The target is the protein PXO1-73, or possibly one domain of it. Its binding site is mostly helical, with nonpolar side chains lying among arginines and other polar residues, and a few loops completing the surface.

Target sequence: MLLLQMILNILLGDPHERQFEIRENIQLLSEQRAFNDLIERYGRSFLLNFRIRRFIGKHDARSLIHNPAKLQHFCEELECMIRKRRFFI

The starting design is a 90-residue minibinder: SAIRILRRIIEILARNFPERREFILDYGEEAVEILSELIANPEGRRPADIQAAYDFLDMAEGLGRFMPPEARRELERLIREMRRRLERLQ

Predicted complex (target, then binder):
Amino acid sequence: MLLLQMILNILLGDPHERQFEIRENIQLLSEQRAFNDLIERYGRSFLLNFRIRRFIGKHDARSLIHNPAKLQHFCEELECMIRKRRFFI
Amino acid sequence: SAIRILRRIIEILARNFPERREFILDYGEEAVEILSELIANPEGRRPADIQAAYDFLDMAEGLGRFMPPEARRELERLIREMRRRLERLQ
Repeated sequence: MLLLQMILNILLGDPHERQFEIRENIQLLSEQRAFNDLIERYGRSFLLNFRIRRFIGKHDARSLIHNPAKLQHFCEELECMIRKRRFFI
Repeated sequence: SAIRILRRIIEILARNFPERREFILDYGEEAVEILSELIANPEGRRPADIQAAYDFLDMAEGLGRFMPPEARRELERLIREMRRRLERLQ
């Protein structure tokens, strides 16, 4: 069903590559205090949001964990996404 | 047994969307883990966690519209049961 494929691509993106990168990025970020502060404050459910998962997957977590200024900026933008999205209907 | 219901929802979705089976199973395992934990742990539960659970069920219900009627009915029954359980958490 071609329409279904288009809908899934819009909602989920390319799942093969992004899913692996998203899981690896979350694992690396979970060792960082700034990211864990978000988990403690907002819970883990934001990790199921597809827009947030896409944002996490777009970044090089290996670079982020070695650059505190970039990590802080990433976590600040992530917090903005957590606060403004689907959880405020 | 919220875990059992959530896993059955994932199984139905994965069976009915075979071109996305690996993604549905991979994402679904994360969803089962996270959602079942929030259902079981009242002290860690937040309003946003409950809303995330409803959002997950809404997505599953939407996908069900592209499924055969028999599979869709089973999926919708499971979704109704999960919604009933979520209501009791509020």

Every structure here, and every gain, loss or tie, is computed rather than measured. Each variant is made from the best design so far, called the parent, and compared with it. Residues belong to the binder unless marked as the target's.

## D49L

What does D49L do in helix 3?

Prediction: The variant comes out far behind. D49 hydrogen-bonds to target S45, which a leucine side chain cannot do. Losing that bond is a plausible cause, though the variant has no reliable placement on the target to inspect.

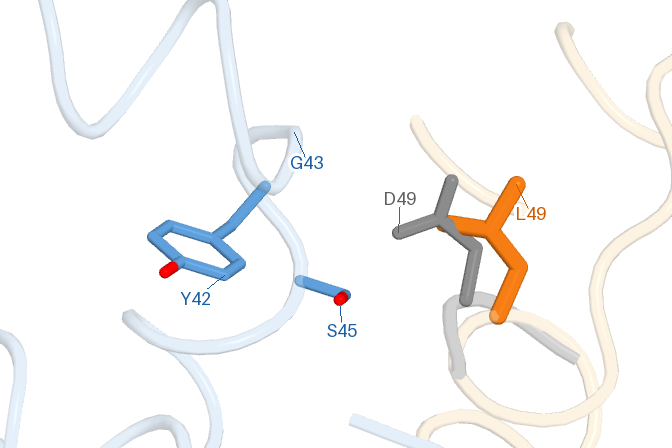
D49L, with the old side chain in gray, the new one in orange, and target Y42, G43 and S45 in blue. These views use one predicted model apiece and draw its polar contacts as dashes; the text follows the consensus of the predictions, so the two can differ.

## A31L

How does A31L fare in helix 2?

Prediction: It falls far behind the parent. The small A31 sits against target L48, and with leucine no convincing complex forms. There is probably too little room for a larger side chain.

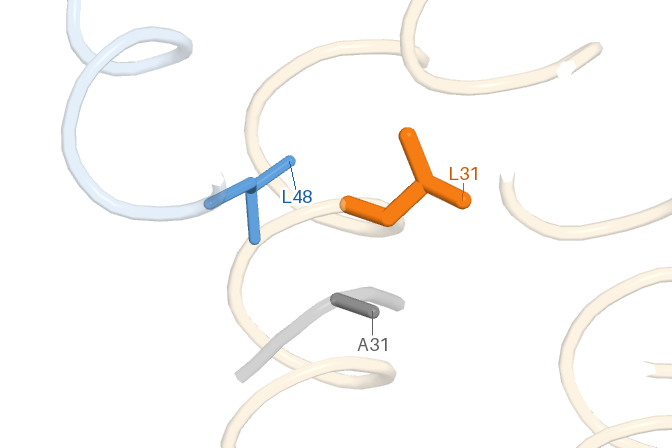
A31L beside target L48.

## D55L

Does D55L, on helix 3, make a difference?

Prediction: The two designs come out about level. D55 has no consistent partner, whereas leucine rests against target F87. Elsewhere, new hydrogen bonds appear and R46 loses touch with target G43, for no net benefit. D55 stays.

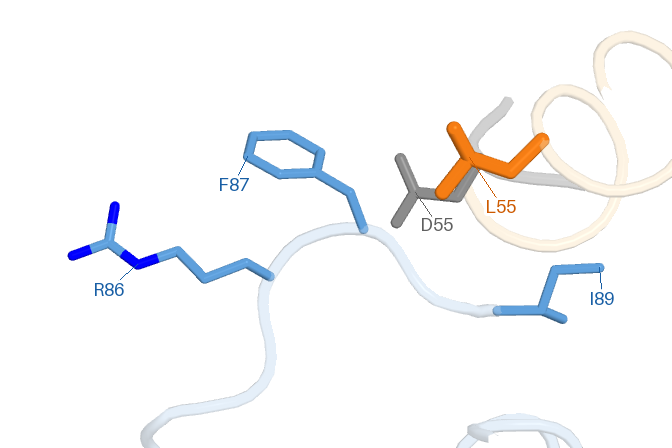
D55L with target R86, F87 and I89.

## Q51F

What about an aromatic ring on helix 3, through Q51F?

Prediction: This edit puts the design far behind. Q51 makes no lasting target contact, and the variant cannot be placed with confidence, so the contacts leave the loss unexplained.

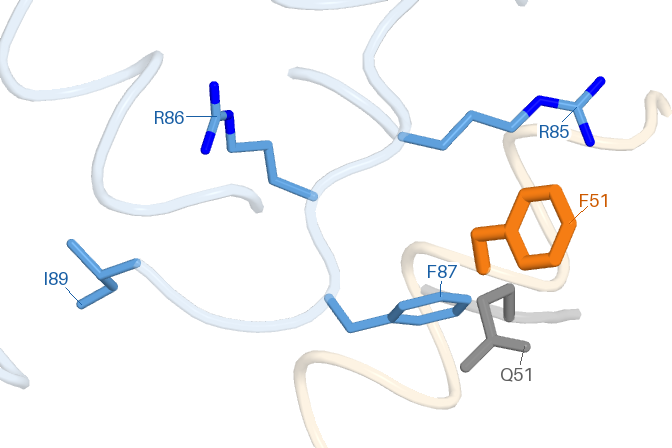
Q51F with target R85, R86, F87 and I89.

## M59Y

Where does M59Y, also on helix 3, leave the design?

Prediction: Far behind the parent. M59 lies against target F50, while the tyrosine variant finds no dependable binding arrangement. A flexible methionine may fit where a rigid ring with a polar tip cannot.

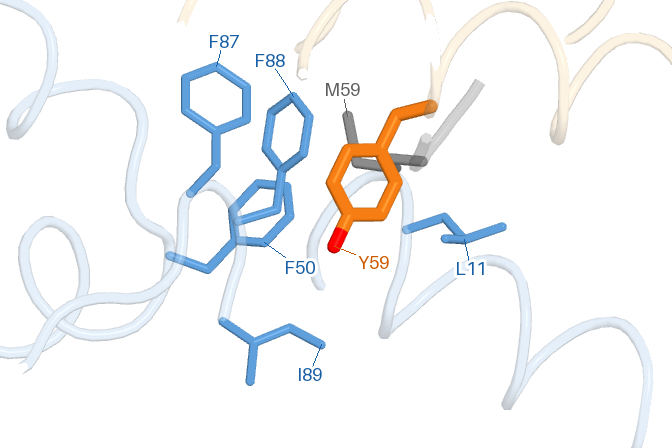
M59Y with target L11, F50, F87, F88 and I89.

## L38I

What comes of L38I in helix 2?

Prediction: The variant comes out ahead and becomes the parent. L38 has no regular contact with the target, and isoleucine just grazes target S45. Branching nearer the backbone may improve the local fit, but so light a touch explains little.

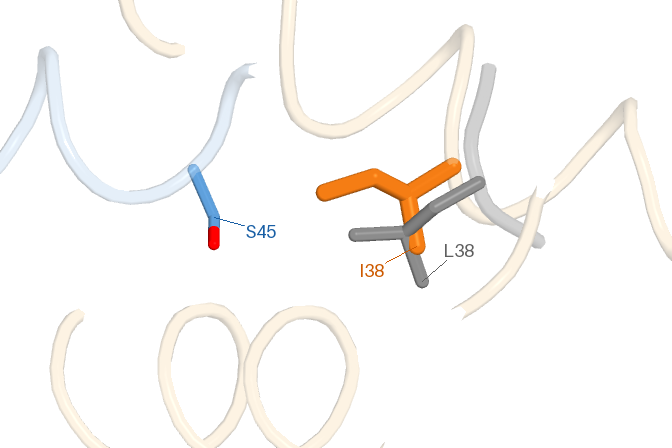
L38I beside target S45.

## E29R

How does the charge reversal E29R play out on helix 2?

Prediction: It roughly ties with the parent and is not kept. A salt bridge to target R23 gives way to two neighboring positive charges. New contacts, from E30 to target R23 and from D55 to target I89, may compensate.

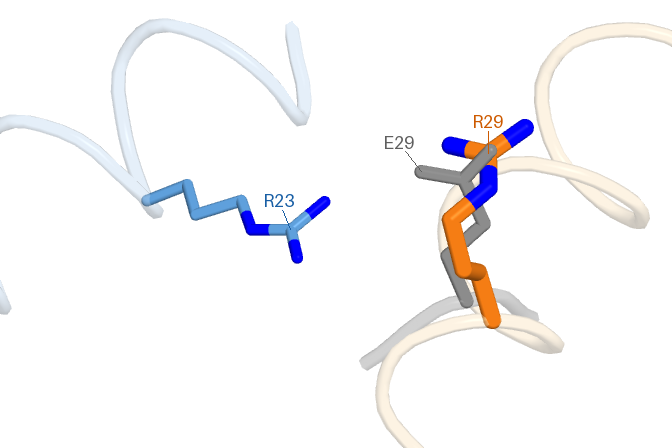
E29R beside target R23.

## D49Q

What happens with a neutral amide, D49Q?

Prediction: The design ends up behind. Glutamine still touches target S45 but loses aspartate's hydrogen bond, and R46 loses contact with target G43, although A52 gains target F87. Polarity alone seems insufficient here, so length or charge may matter.

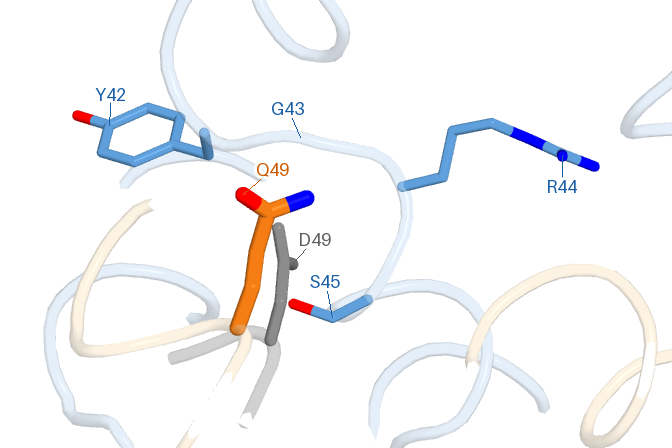
D49Q with target Y42, G43, R44 and S45.

## D26E/L35K

How does the helix 2 pair D26E/L35K compare?

Prediction: It lands far behind, with no trustworthy model of the complex. In the parent, D26 meets target Q19 and R23, and L35 lies against target L48. Putting lysine's charge into that nonpolar contact could be costly, but this variant cannot separate the edits.

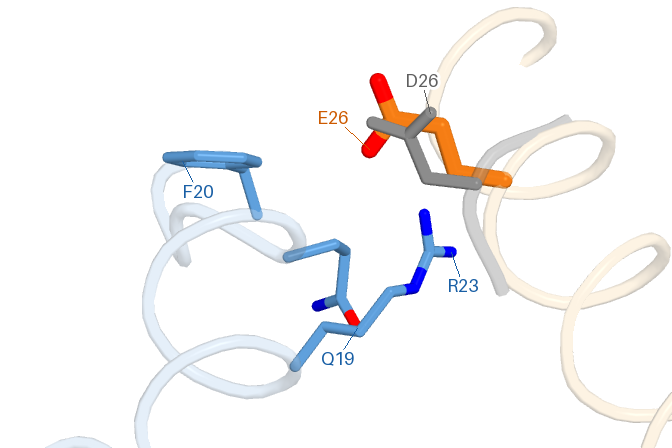
D26E with target Q19, F20 and R23.

## E29R/E30D

And the neighboring edits E29R/E30D?

Prediction: Together they come out ahead, and both are carried forward. The shorter D30 keeps the salt bridges to target R23 and R53, while R29 leans on target R23 despite their like charges. D26 gains a salt bridge to that arginine too, though it and F23 lose target Q19. Since E29R alone ties, the gain probably comes from E30D or from the combination.

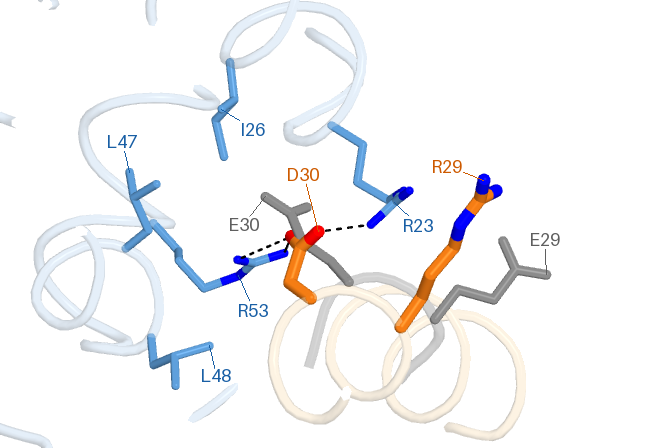
E29R/E30D with target R23, I26, L47, L48 and R53.

## I3R

Does I3R in helix 1 change the picture?

Prediction: The result is about even, so I3 stays. Neither side chain holds a contact with the target. D55 loses target F87 and F66 loses target I7, at no apparent cost.

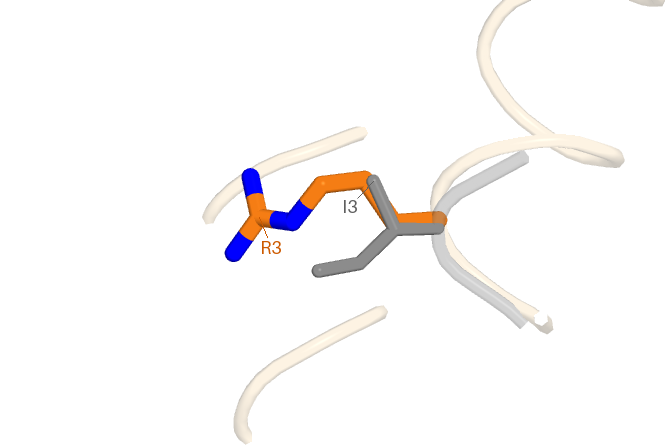
I3R, with no target residue close enough to draw.

## F66Y

What does F66Y, an added hydroxyl on helix 3, do?

Prediction: The variant draws about level and is set aside. Either ring sits against target L4 and I7, and the hydroxyl appears to add nothing.

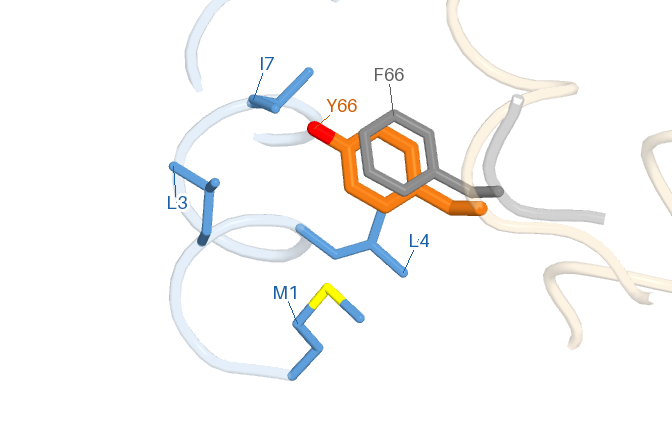
F66Y with target M1, L3, L4 and I7.

## A31Y

How does helix 2 respond to A31Y?

Prediction: The design drops far behind. Alanine's contact with target L48 gives way to an uncertain complex. With leucine and tyrosine both faring so poorly, crowding is the likeliest reading.

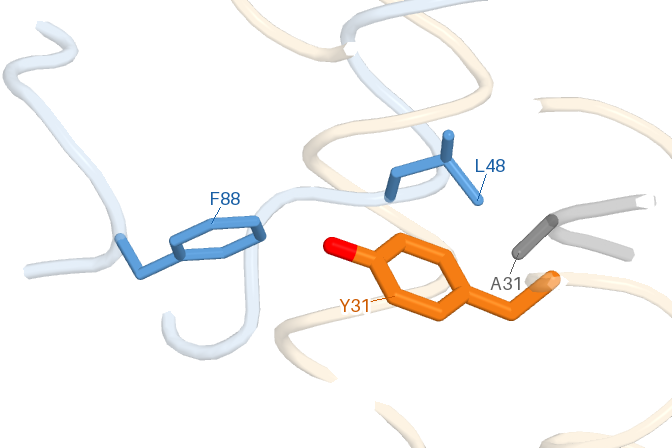
A31Y laid onto the earlier design's pose, with target L48 and F88.

## D26E

What does D26E do by itself?

Prediction: It comes out about even, and D26 remains. Glutamate keeps the salt bridge to target R23, reaches target Q19 and no longer sits near the like charge of target E21, but E19 loses its hydrogen bond to target Q5. The tie points to L35K as the trouble in D26E/L35K, although the parent has since changed.

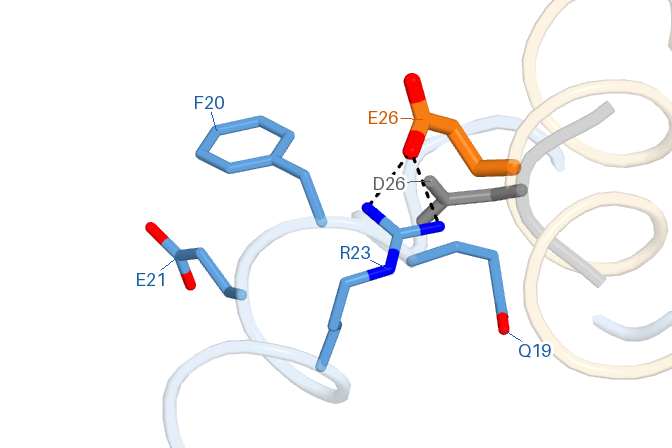
D26E with target Q19, F20, E21 and R23.

## G44S

What follows from G44S, in the loop between helices 2 and 3?

Prediction: Serine moves the design ahead, making a new parent. It only brushes target G43, where glycine has no steady partner, but the whole binder shifts. R20 gains target L11 and F23 gains target I10 and Q19, while contacts with target L4, Q5 and L8 are lost. This repositioning may matter more than serine's own contact.

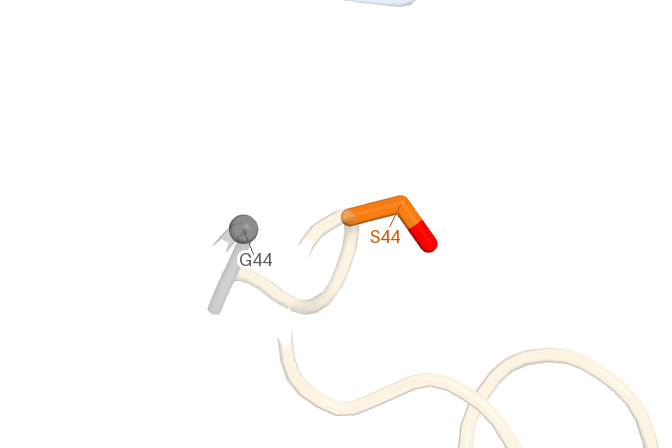
G44S, with no target residue near enough to draw.

## E37Y

How does E37Y on helix 2 turn out?

Prediction: About level with the parent, which keeps E37. Tyrosine still lies along target R44, but the salt bridges from both E37 and E33 disappear. A ring against the arginine may make up for them.

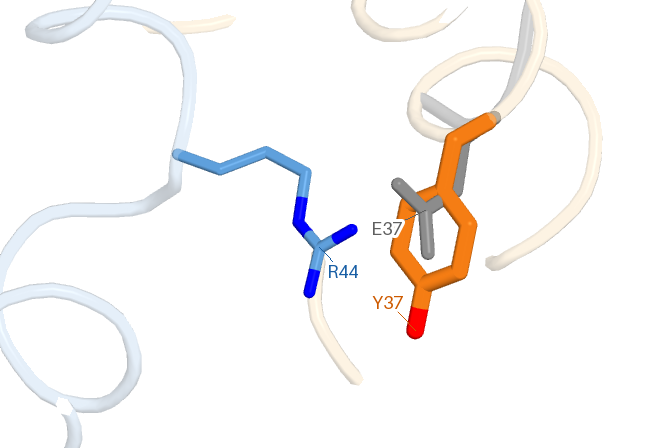
E37Y beside target R44.

## E37Q/D49T

What if two acids become neutral, as in E37Q/D49T?

Prediction: The pair comes out far behind. Q37 loses the salt bridge to target R44 and hardly reaches it, while T49 touches target S45 without aspartate's hydrogen bonds to its side chain and backbone. The other losses at position 49 make D49T a suspect, but neither edit is isolated.

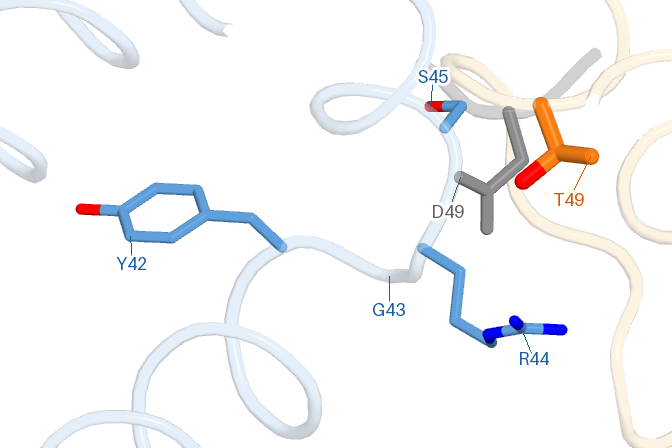
D49T with target Y42, G43, R44 and S45.

## E33L/A52M

Where does E33L/A52M, spanning helices 2 and 3, end up?

Prediction: Behind the parent. L33 gives up the salt bridge to target R44. M52 keeps alanine's contact with target F88 and adds target S45, but the surroundings rearrange: A48 and Q51 leave target F88, M59 meets it, and D55 trades a hydrogen bond to its backbone for a packing contact. Either edit could be responsible.

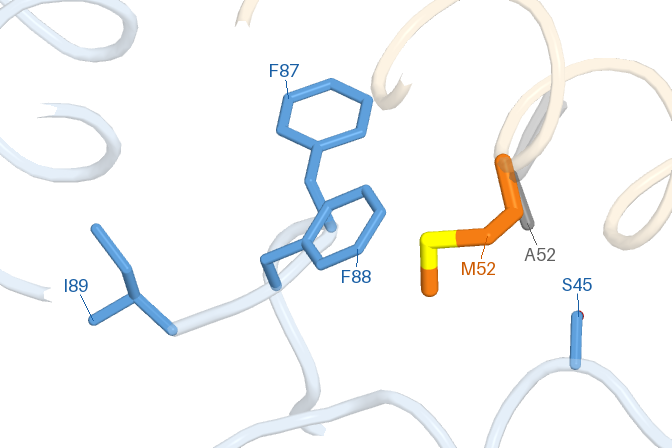
A52M with target S45, F87, F88 and I89.

## The final design

The best design carries E29R/E30D/L38I/G44S. It comes out far ahead of the start in the prediction, with a confidently modelled interface.

Final sequence: SAIRILRRIIEILARNFPERREFILDYGRDAVEILSEIIANPESRRPADIQAAYDFLDMAEGLGRFMPPEARRELERLIREMRRRLERLQ

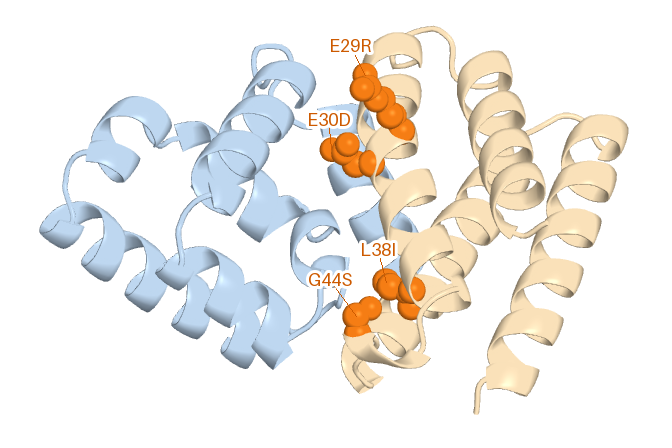
The final complex, with the target in pale blue, the binder in pale orange and side chains that differ from the start as orange spheres.

## What this target wants

The predictions favor a closely fitted nonpolar center. Y27, A31, I34 and L35 surround target L48, while F23 and M59 meet target I10 and F50. Position 31 does best small, 59 as flexible methionine, and 35 probably nonpolar.

Around that center, they favor specific polar partners. Aspartate at 49 hydrogen-bonds to target S45, and every variant replacing it falls behind. D30, tested alongside R29, bridges target R23 and R53. E33 and E37 pair with target R44, though tyrosine is tolerated at 37. Isoleucine at 38 and serine at 44 are preferred despite their modest contacts.

The predictions argue against bulk at 31, phenylalanine at 51, tyrosine at 59 and giving up D49's hydrogen bonds. An extra nonpolar contact, as in D55L, is not by itself enough to improve predicted binding.